Interviewer: The target is the ribosomal-processing cysteine protease Prp from Negativicutes: MGLLKGECMVYFTKISSPANENIIGLLVRGHANYVKKDKDDIVCSAVSAIAQTALYGCNEYSKCNVNKIQKGYVSFTCDKTIQTEAIIKSAILGLKAIKETYPKCFKEE

The starting nanobody, numbered sequentially along its chain, is: QVQLVESGGGLVQAGGSLRLSCAASGFTFVIIYMAWYRQAPGKEREWVAAINNNFTDIKYADSVKGRFTISRDNAKNTVYLQMNSLKPEDTAVYYCYVQHEKKYWGQGTQVTVSA

Co-folded model of the target and the binder:
């Protein structure tokens, strides 16, 4: 890992409805601001691809709201359907698999 | 530090109104959902109302629909609960709730509705 890395410290979580336990969205934050190539560039790219795929998939089954909070923050929410719930759960599984392989690239809670 | 500060609780007669406020500070990101919960003596904490940051998801517990209105001011990171037609069964400690990477709770503000 480089000595001075950008904000490629990835955090992700599902978004649950505050009224119930329905899974209604995904939040991912972190930056791929690397001046040299290493594993962190690959990880941030993989995380971004998973998050974007989940958003595109959920939009096929529900109207999703996207929030660009600032650079390094991406989130979306949508009304729950069987399909959107499954897509978000699948994205979380993929993100967890990347985290298990590259744990140093992820922020601990 | 992240803080949630509730205000506006108090004692009111049945049929009356109160407006609760909760100011969120110390957050460096957009707060997606803000919500109110309440806990009556001897009961579990229950959800009351929620609102998201672009106002496309505004929901209420059945017990308060038509009487309570949740709103928020994104510039102030403040959520409000306008409580009208209050009943004695609305007596509870009301909690502000914010979700981000963690779940954050305020200290609570007491609302007491007398017959």
């Amino acid at each position: 890992m480089g000595l001075l890395k950008g904000e490629c410290m990835v955090y992700f979580t599902k978004i649950s409805s505050p009224a119930n336990e329905n899974i209604i969205g995904l939040l991912v934050r972190g930056h791929a601001n690397y001046v040299k190539k290493d594993k962190d560039d690959i990880v941030c790219s993989a995380v971004s691809a998973i998050a974007q795929t989940a958003l595109y998939g959920c939009n096929e089954y529900s109207k999703c709201n996207v929030n660009k909070i600032q650079k390094g923050y991406v989130s979306f929410t949508c009304d729950k359907t069987i399909q959107t719930e499954a897509i978000i759960k699948s994205a979380i599984l993929g993100l967890k698999a990347i985290k298990e392989t590259y744990p140093k690239c992820f922020k601990e809670e | 530090q992240v803080q949630l500060v509730e205000s506006g609780g108090g004692l009111v007669q049945a049929g009356g109104s109160l407006r609760l406020s909760c100011a969120a500070s110390g957050f460096t990101f957009v707060i997606i959902y803000m919500a109110w919960y309440r806990q009556a003596p001897g009961k579990e904490r229950e959800w009351v109302a929620a609102i998201n940051n672009n106002f496309t998801d505004i929901k209420y517990a059945d017990s308060v629909k038509g009487r309570f209105t949740i709103s928020r001011d994104n510039a102030k990171n403040t959520v409000y609960l306008q409580m009208n037609s209050l009943k004695p069964e609305d007596t509870a400690v009301y909690y502000c709730y914010v979700q981000h990477e963690k779940k954050y709770w305020g200290q609570g503000t007491q609302v007491t509705v007398s017959a």

Where does it sit?

Designer: On target strands carrying Y11, I15, R29, N65, N67 and Y73, and on loops carrying P18, A19 and E109. All structures here, and all gains, losses and neutral effects, are computational estimates.

Interviewer: What does I32A do? This CDR1 isoleucine rests against target N67.

Designer: Predicted affinity decreases, and the mutant has no reliable placement. Alanine may be too short to fill that space.

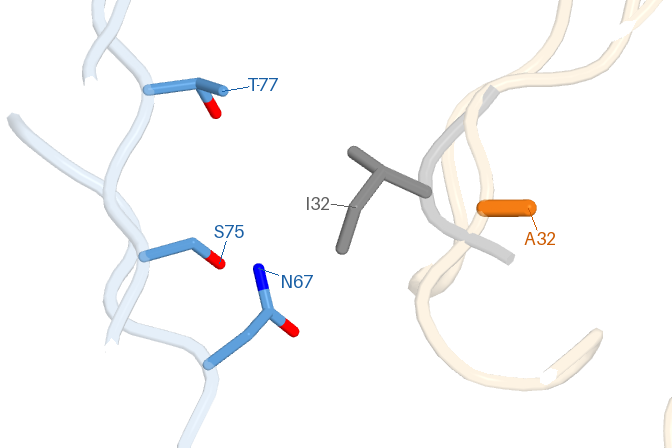
I32A laid onto the parent's pose near target N67, S75 and T77, with the old side chain gray, the new orange and target residues blue. Here and below, any dashes link polar atoms that lie close in one sampled model; the discussion ignores those that don't recur across predictions.

Interviewer: And V30R+N54D? V30 contacts target I69, while N54 in CDR2 grazes target N65.

Designer: It scores below the parent sequence, with an uncertain pose. Either new charge could be responsible.

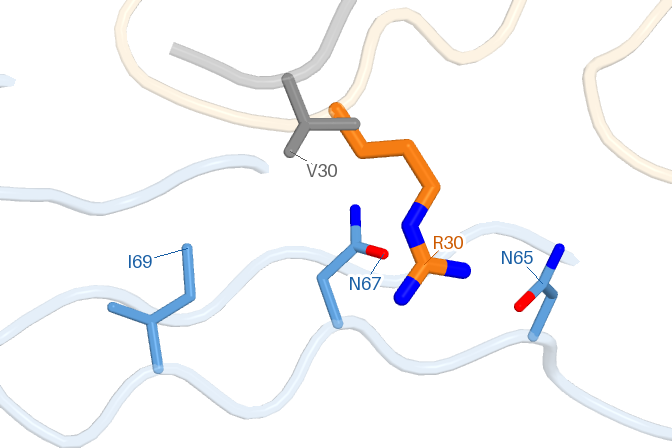
V30R beside target N65, N67 and I69.

Interviewer: H100F+E101Y changes CDR3. H100 brushes target L27. E101 lies against target Y11 and E109, makes a backbone hydrogen bond to Y11, and forms a salt bridge with target R29.

Designer: The pair is predicted to be very harmful, and no dependable pose emerges. Tyrosine cannot supply the charge that pairs with R29, though the phenylalanine may also matter.

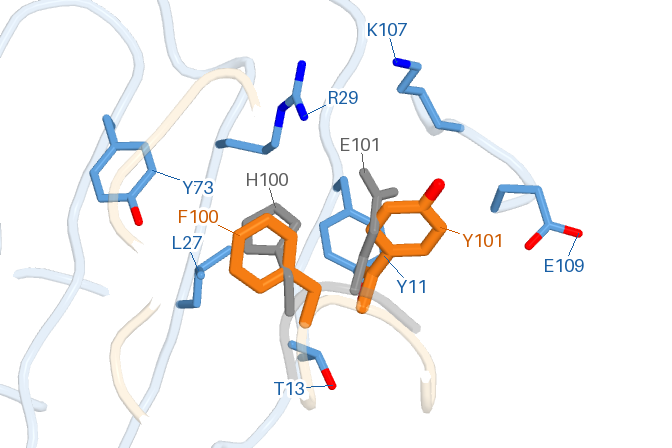
H100F+E101Y near target Y11, L27, R29 and E109.

Interviewer: How about I32Y+A35K+A50F? I32 meets target N67; A50 rests on target P18, which A35 just reaches.

Designer: Predicted affinity decreases sharply, leaving the placement unclear. All three side chains grow, so crowding is plausible.

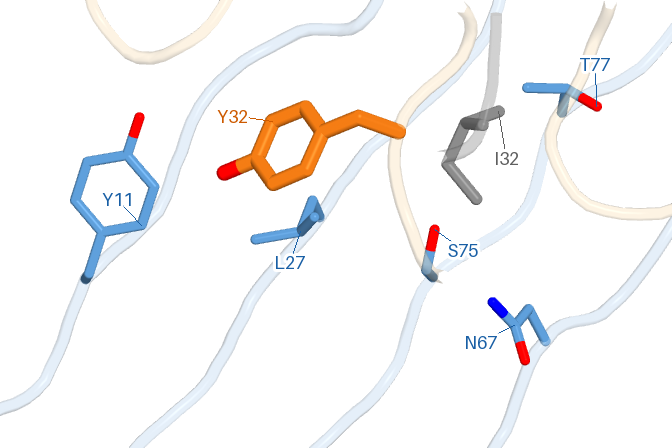
I32Y near target L27, N67 and S75.

Interviewer: A35F+E101Y alters the alanine near target P18 and the glutamate paired with target R29.

Designer: That scores far below the parent sequence and finds no convincing pose. Added bulk, lost charge or both might explain it.

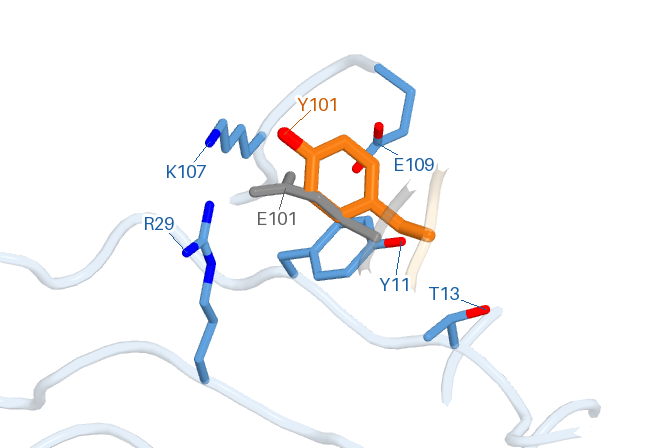
E101Y laid onto the parent's pose near target Y11, R29 and E109.

Interviewer: What about T28V+Y33N+E101I? T28 has a backbone hydrogen bond to target Q70, Y33 covers target I15, P18 and I24, and E101 pairs with R29.

Designer: It is predicted to be strongly harmful, with no trustworthy complex. An aromatic ring and an acid disappear together, so I can't apportion blame.

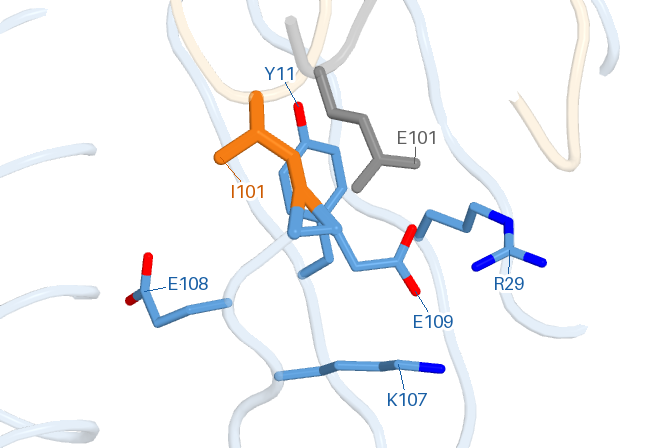
E101I near target Y11, R29 and E109.

Interviewer: And Y33R alone, replacing the ring over target I15, P18 and I24?

Designer: Predicted affinity decreases steeply, and the pose is unresolved. That patch is nonpolar, so it probably suits a ring better than a charged group.

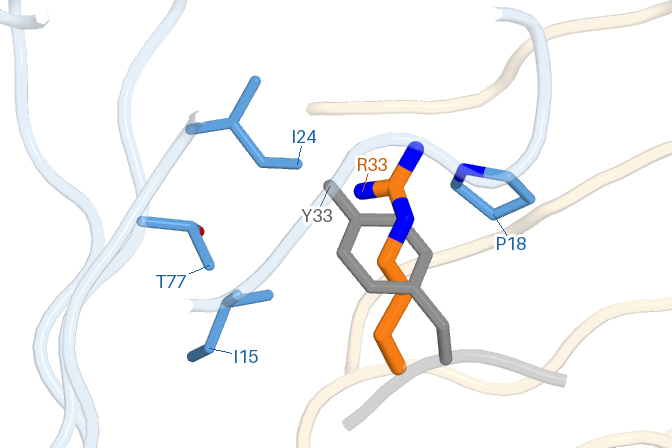
Y33R beside target I15, P18 and I24.

Interviewer: Y33R+N54L replaces that ring and the asparagine grazing target N65.

Designer: It scores far below the parent sequence, again without a settled pose. Y33R does that by itself, so we learn little about leucine.

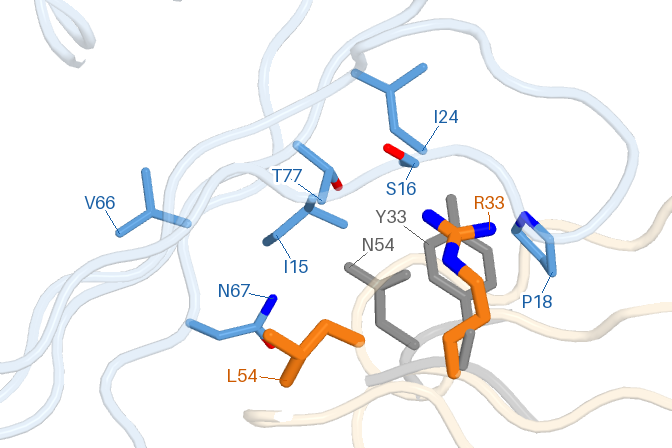
Y33R+N54L laid onto the parent's pose near target I15, P18, I24 and N67.

Interviewer: A35F+H100M changes light contacts with target P18 and L27, respectively.

Designer: A large decrease in affinity is predicted, with no clear placement. A light contact needn't mean spare room; position 35 may be too confined for a ring.

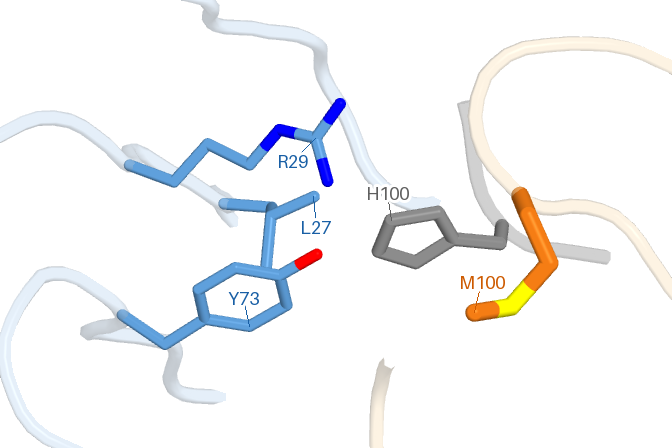
H100M laid onto the parent's pose near target L27, R29 and Y73.

Interviewer: Take F29R+A35W+Y97W. Binder F29 leans on target Y73, Y97 leans on target P18, and A35 skims that proline.

Designer: These are predicted to be very harmful together, and the pose is doubtful. The tryptophans could overfill the space around P18, but the arginine's effect is inseparable.

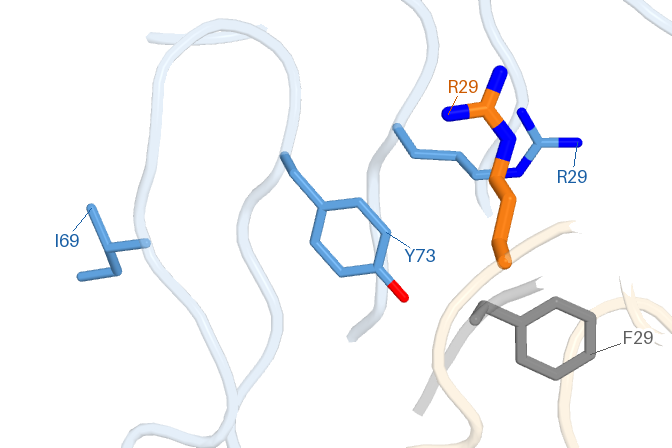
Binder F29R near target R29, I69 and Y73.

Interviewer: What does F29N do to that CDR1 position against target Y73?

Designer: Predicted affinity increases greatly, making this the parent sequence. Asparagine still touches Y73 and hydrogen-bonds to target K68. Elsewhere, binder I32 takes over from Y33 on target I15, N54 replaces T56 in bonding to target N65, E101 reaches target L27, and V30 leaves target I69. The smaller residue may let the loops settle differently.

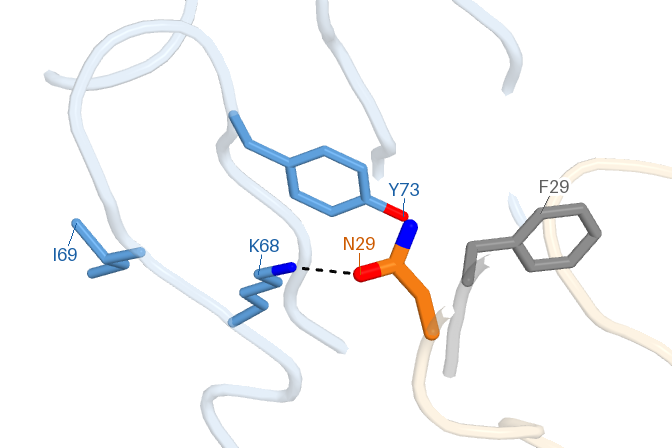
F29N beside target K68, I69 and Y73.

Interviewer: And Y97F+E101Y? Y97 sits on target P18, while E101 touches target Y11 and L27 and pairs with R29.

Designer: It scores far below the new parent sequence and cannot be placed reliably. Every mutant replacing E101 fares badly, which suggests the salt bridge matters, although none changes it alone.

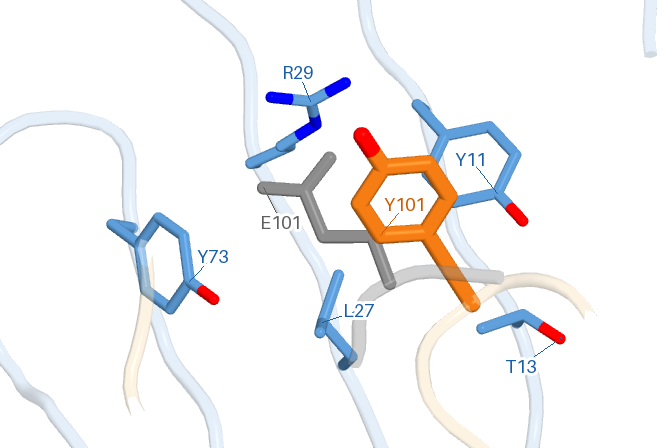
E101Y near target Y11, L27, R29 and Y73.

Interviewer: N53I+K59Y is in CDR2, where N53 hydrogen-bonds to target N65 and K59 contacts target A19.

Designer: Predicted affinity decreases greatly, with no credible pose. Isoleucine's side chain cannot hydrogen-bond, which may count against it beside the target's asparagines.

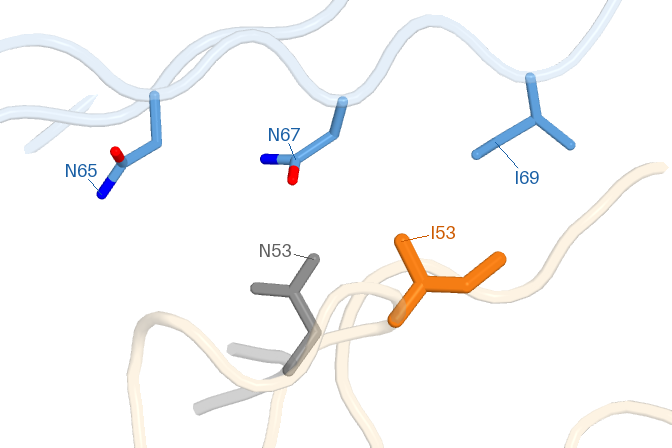
N53I near target N65, N67 and I69.

Interviewer: What about A50N+K102R? A50 rests on target P18, and K102 only skims target Y11 and E109.

Designer: The pair is predicted to be helpful and is carried forward. N50 stays on P18, R102 hydrogen-bonds to the E109 backbone, and binder T56 regains target N65. Arginine's reach may help, but either mutation could contribute.

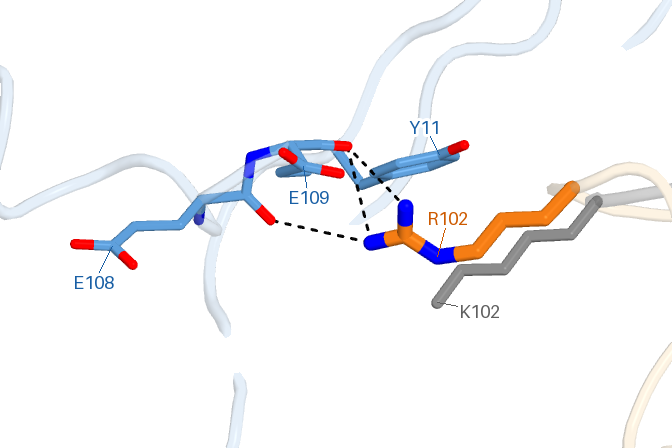
K102R beside target Y11, E108 and E109.

Interviewer: N29G+R102K replaces the asparagine contacting target K68 and Y73, and the arginine bonded to target E109.

Designer: That is predicted to be harmless, scoring about level, so the parent sequence stays. Glycine makes no lasting contact, lysine forms a salt bridge with E109, and binder V30 meets target K68. Perhaps F29N helps more by removing the ring than by adding a hydrogen bond.

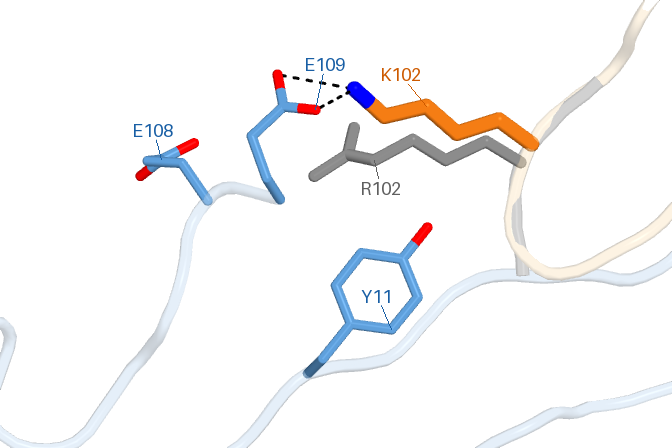
R102K beside target Y11, E108 and E109.

Interviewer: And N29G+N53D+H100S? N29 contacts target K68 and Y73; N53 now just brushes target N67, as H100 does L27.

Designer: It scores above the parent sequence and replaces it. D53 hydrogen-bonds to target N65 and N67, while G29 and S100 make only faint contact. Binder V30 gains target N67 and E101 bonds to target Y73, though T56 loses N65. Aspartate accepting hydrogen bonds from those amides is a plausible cause, but it isn't isolated.

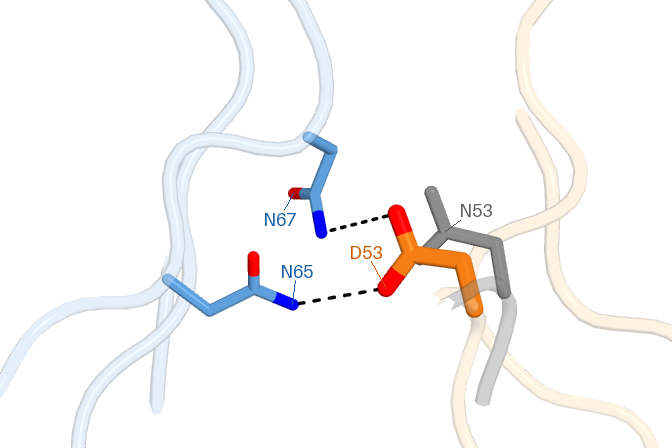
N53D beside target N65 and N67.

Interviewer: N50L+N52S changes the asparagine on target P18 and another lightly touching target N65.

Designer: Predicted affinity decreases sharply. Leucine touches target P18 and A19, while serine has no persistent partner. The contacts don't explain so large a drop.

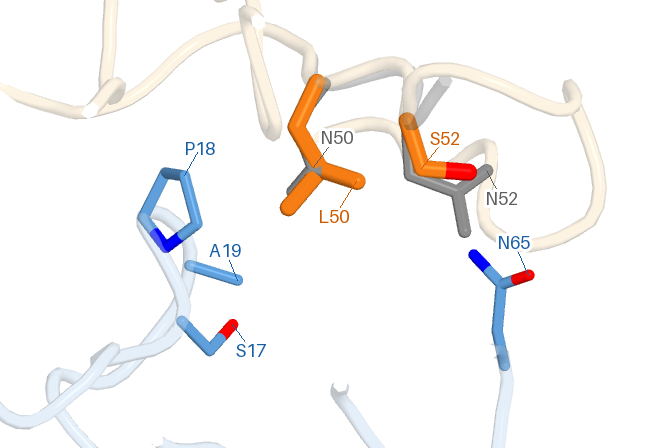
N50L+N52S near target P18, A19 and N65.

Interviewer: How does V30R+Q99H fare? V30 lies against target N67, K68 and Y73, and Q99 hydrogen-bonds to the target's S16 backbone.

Designer: It is predicted to be very harmful. Arginine keeps only N67, and histidine trades the S16 bond for contact with target I15. Binder Y33 and N50 gain target S17 and A19, respectively, but I32 loses N67 and D53 loses its hydrogen bonds. The mutations may disturb the fit along that strand.

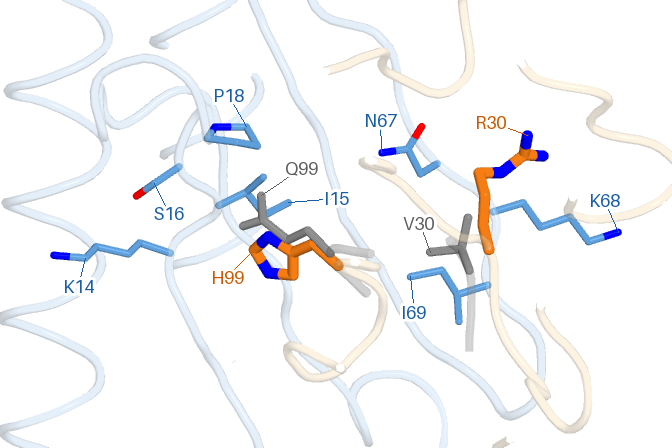
V30R+Q99H near target I15, S16, N67 and K68.

Interviewer: And R102G? The arginine now lies on target Y11 and forms a salt bridge with E109.

Designer: It scores below the parent sequence. Glycine scarcely reaches Y11, and although binder Y33 and Q99 gain target I15, that apparently doesn't make up for the lost charge pair and packing.

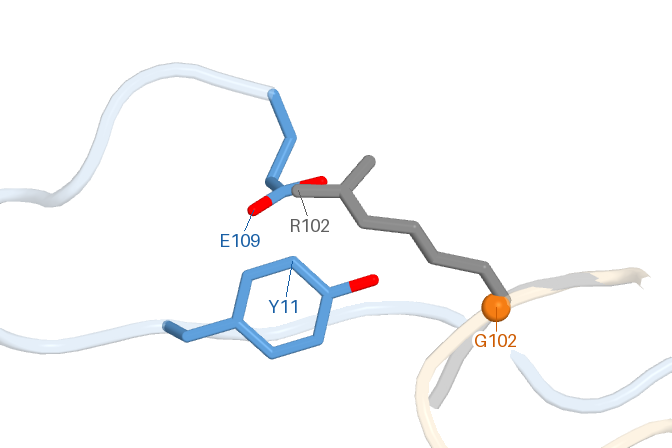
R102G beside target Y11 and E109.

Interviewer: Which design is best overall?

Designer: The one carrying F29G+A50N+N53D+H100S+K102R, which scores far above the start and has a confidently predicted interface: QVQLVESGGGLVQAGGSLRLSCAASGFTGVIIYMAWYRQAPGKEREWVANINDNFTDIKYADSVKGRFTISRDNAKNTVYLQMNSLKPEDTAVYYCYVQSERKYWGQGTQVTVSA

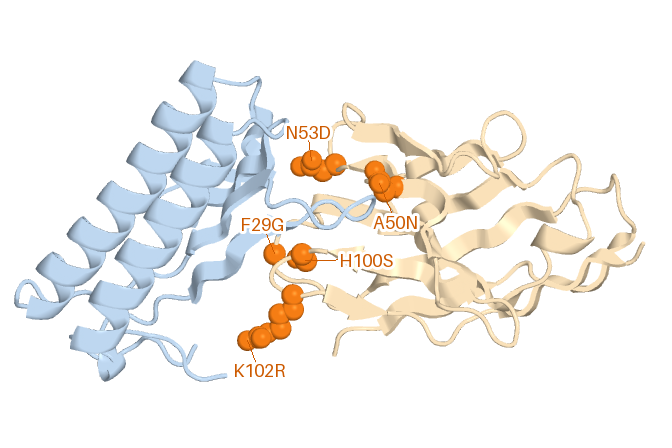
The final complex, with the target pale blue, the binder pale orange and changed side chains as orange spheres.

Interviewer: So what does this target want from a binder?

Designer: The predictions favor nonpolar cover for target I15, P18, A19 and I24, supplied by binder I32, Y33, W47 and Y97, with Y37 and Q99 bonding to the nearby target backbone. They favor hydrogen-bonding side chains at binder 53 and 54 for target N65 and N67, valine at 30, and something small at 29. In CDR3, they favor an acid at 101 facing target R29 and a long basic residue at 102 facing E109, while K103 pairs with target E21.

They argue against arginine at binder 33 and against shrinking 32 or 102 to a stub. Bulk at 35 or 50, arginine at 30 and losing E101 also look risky, though that evidence comes only from combined mutations.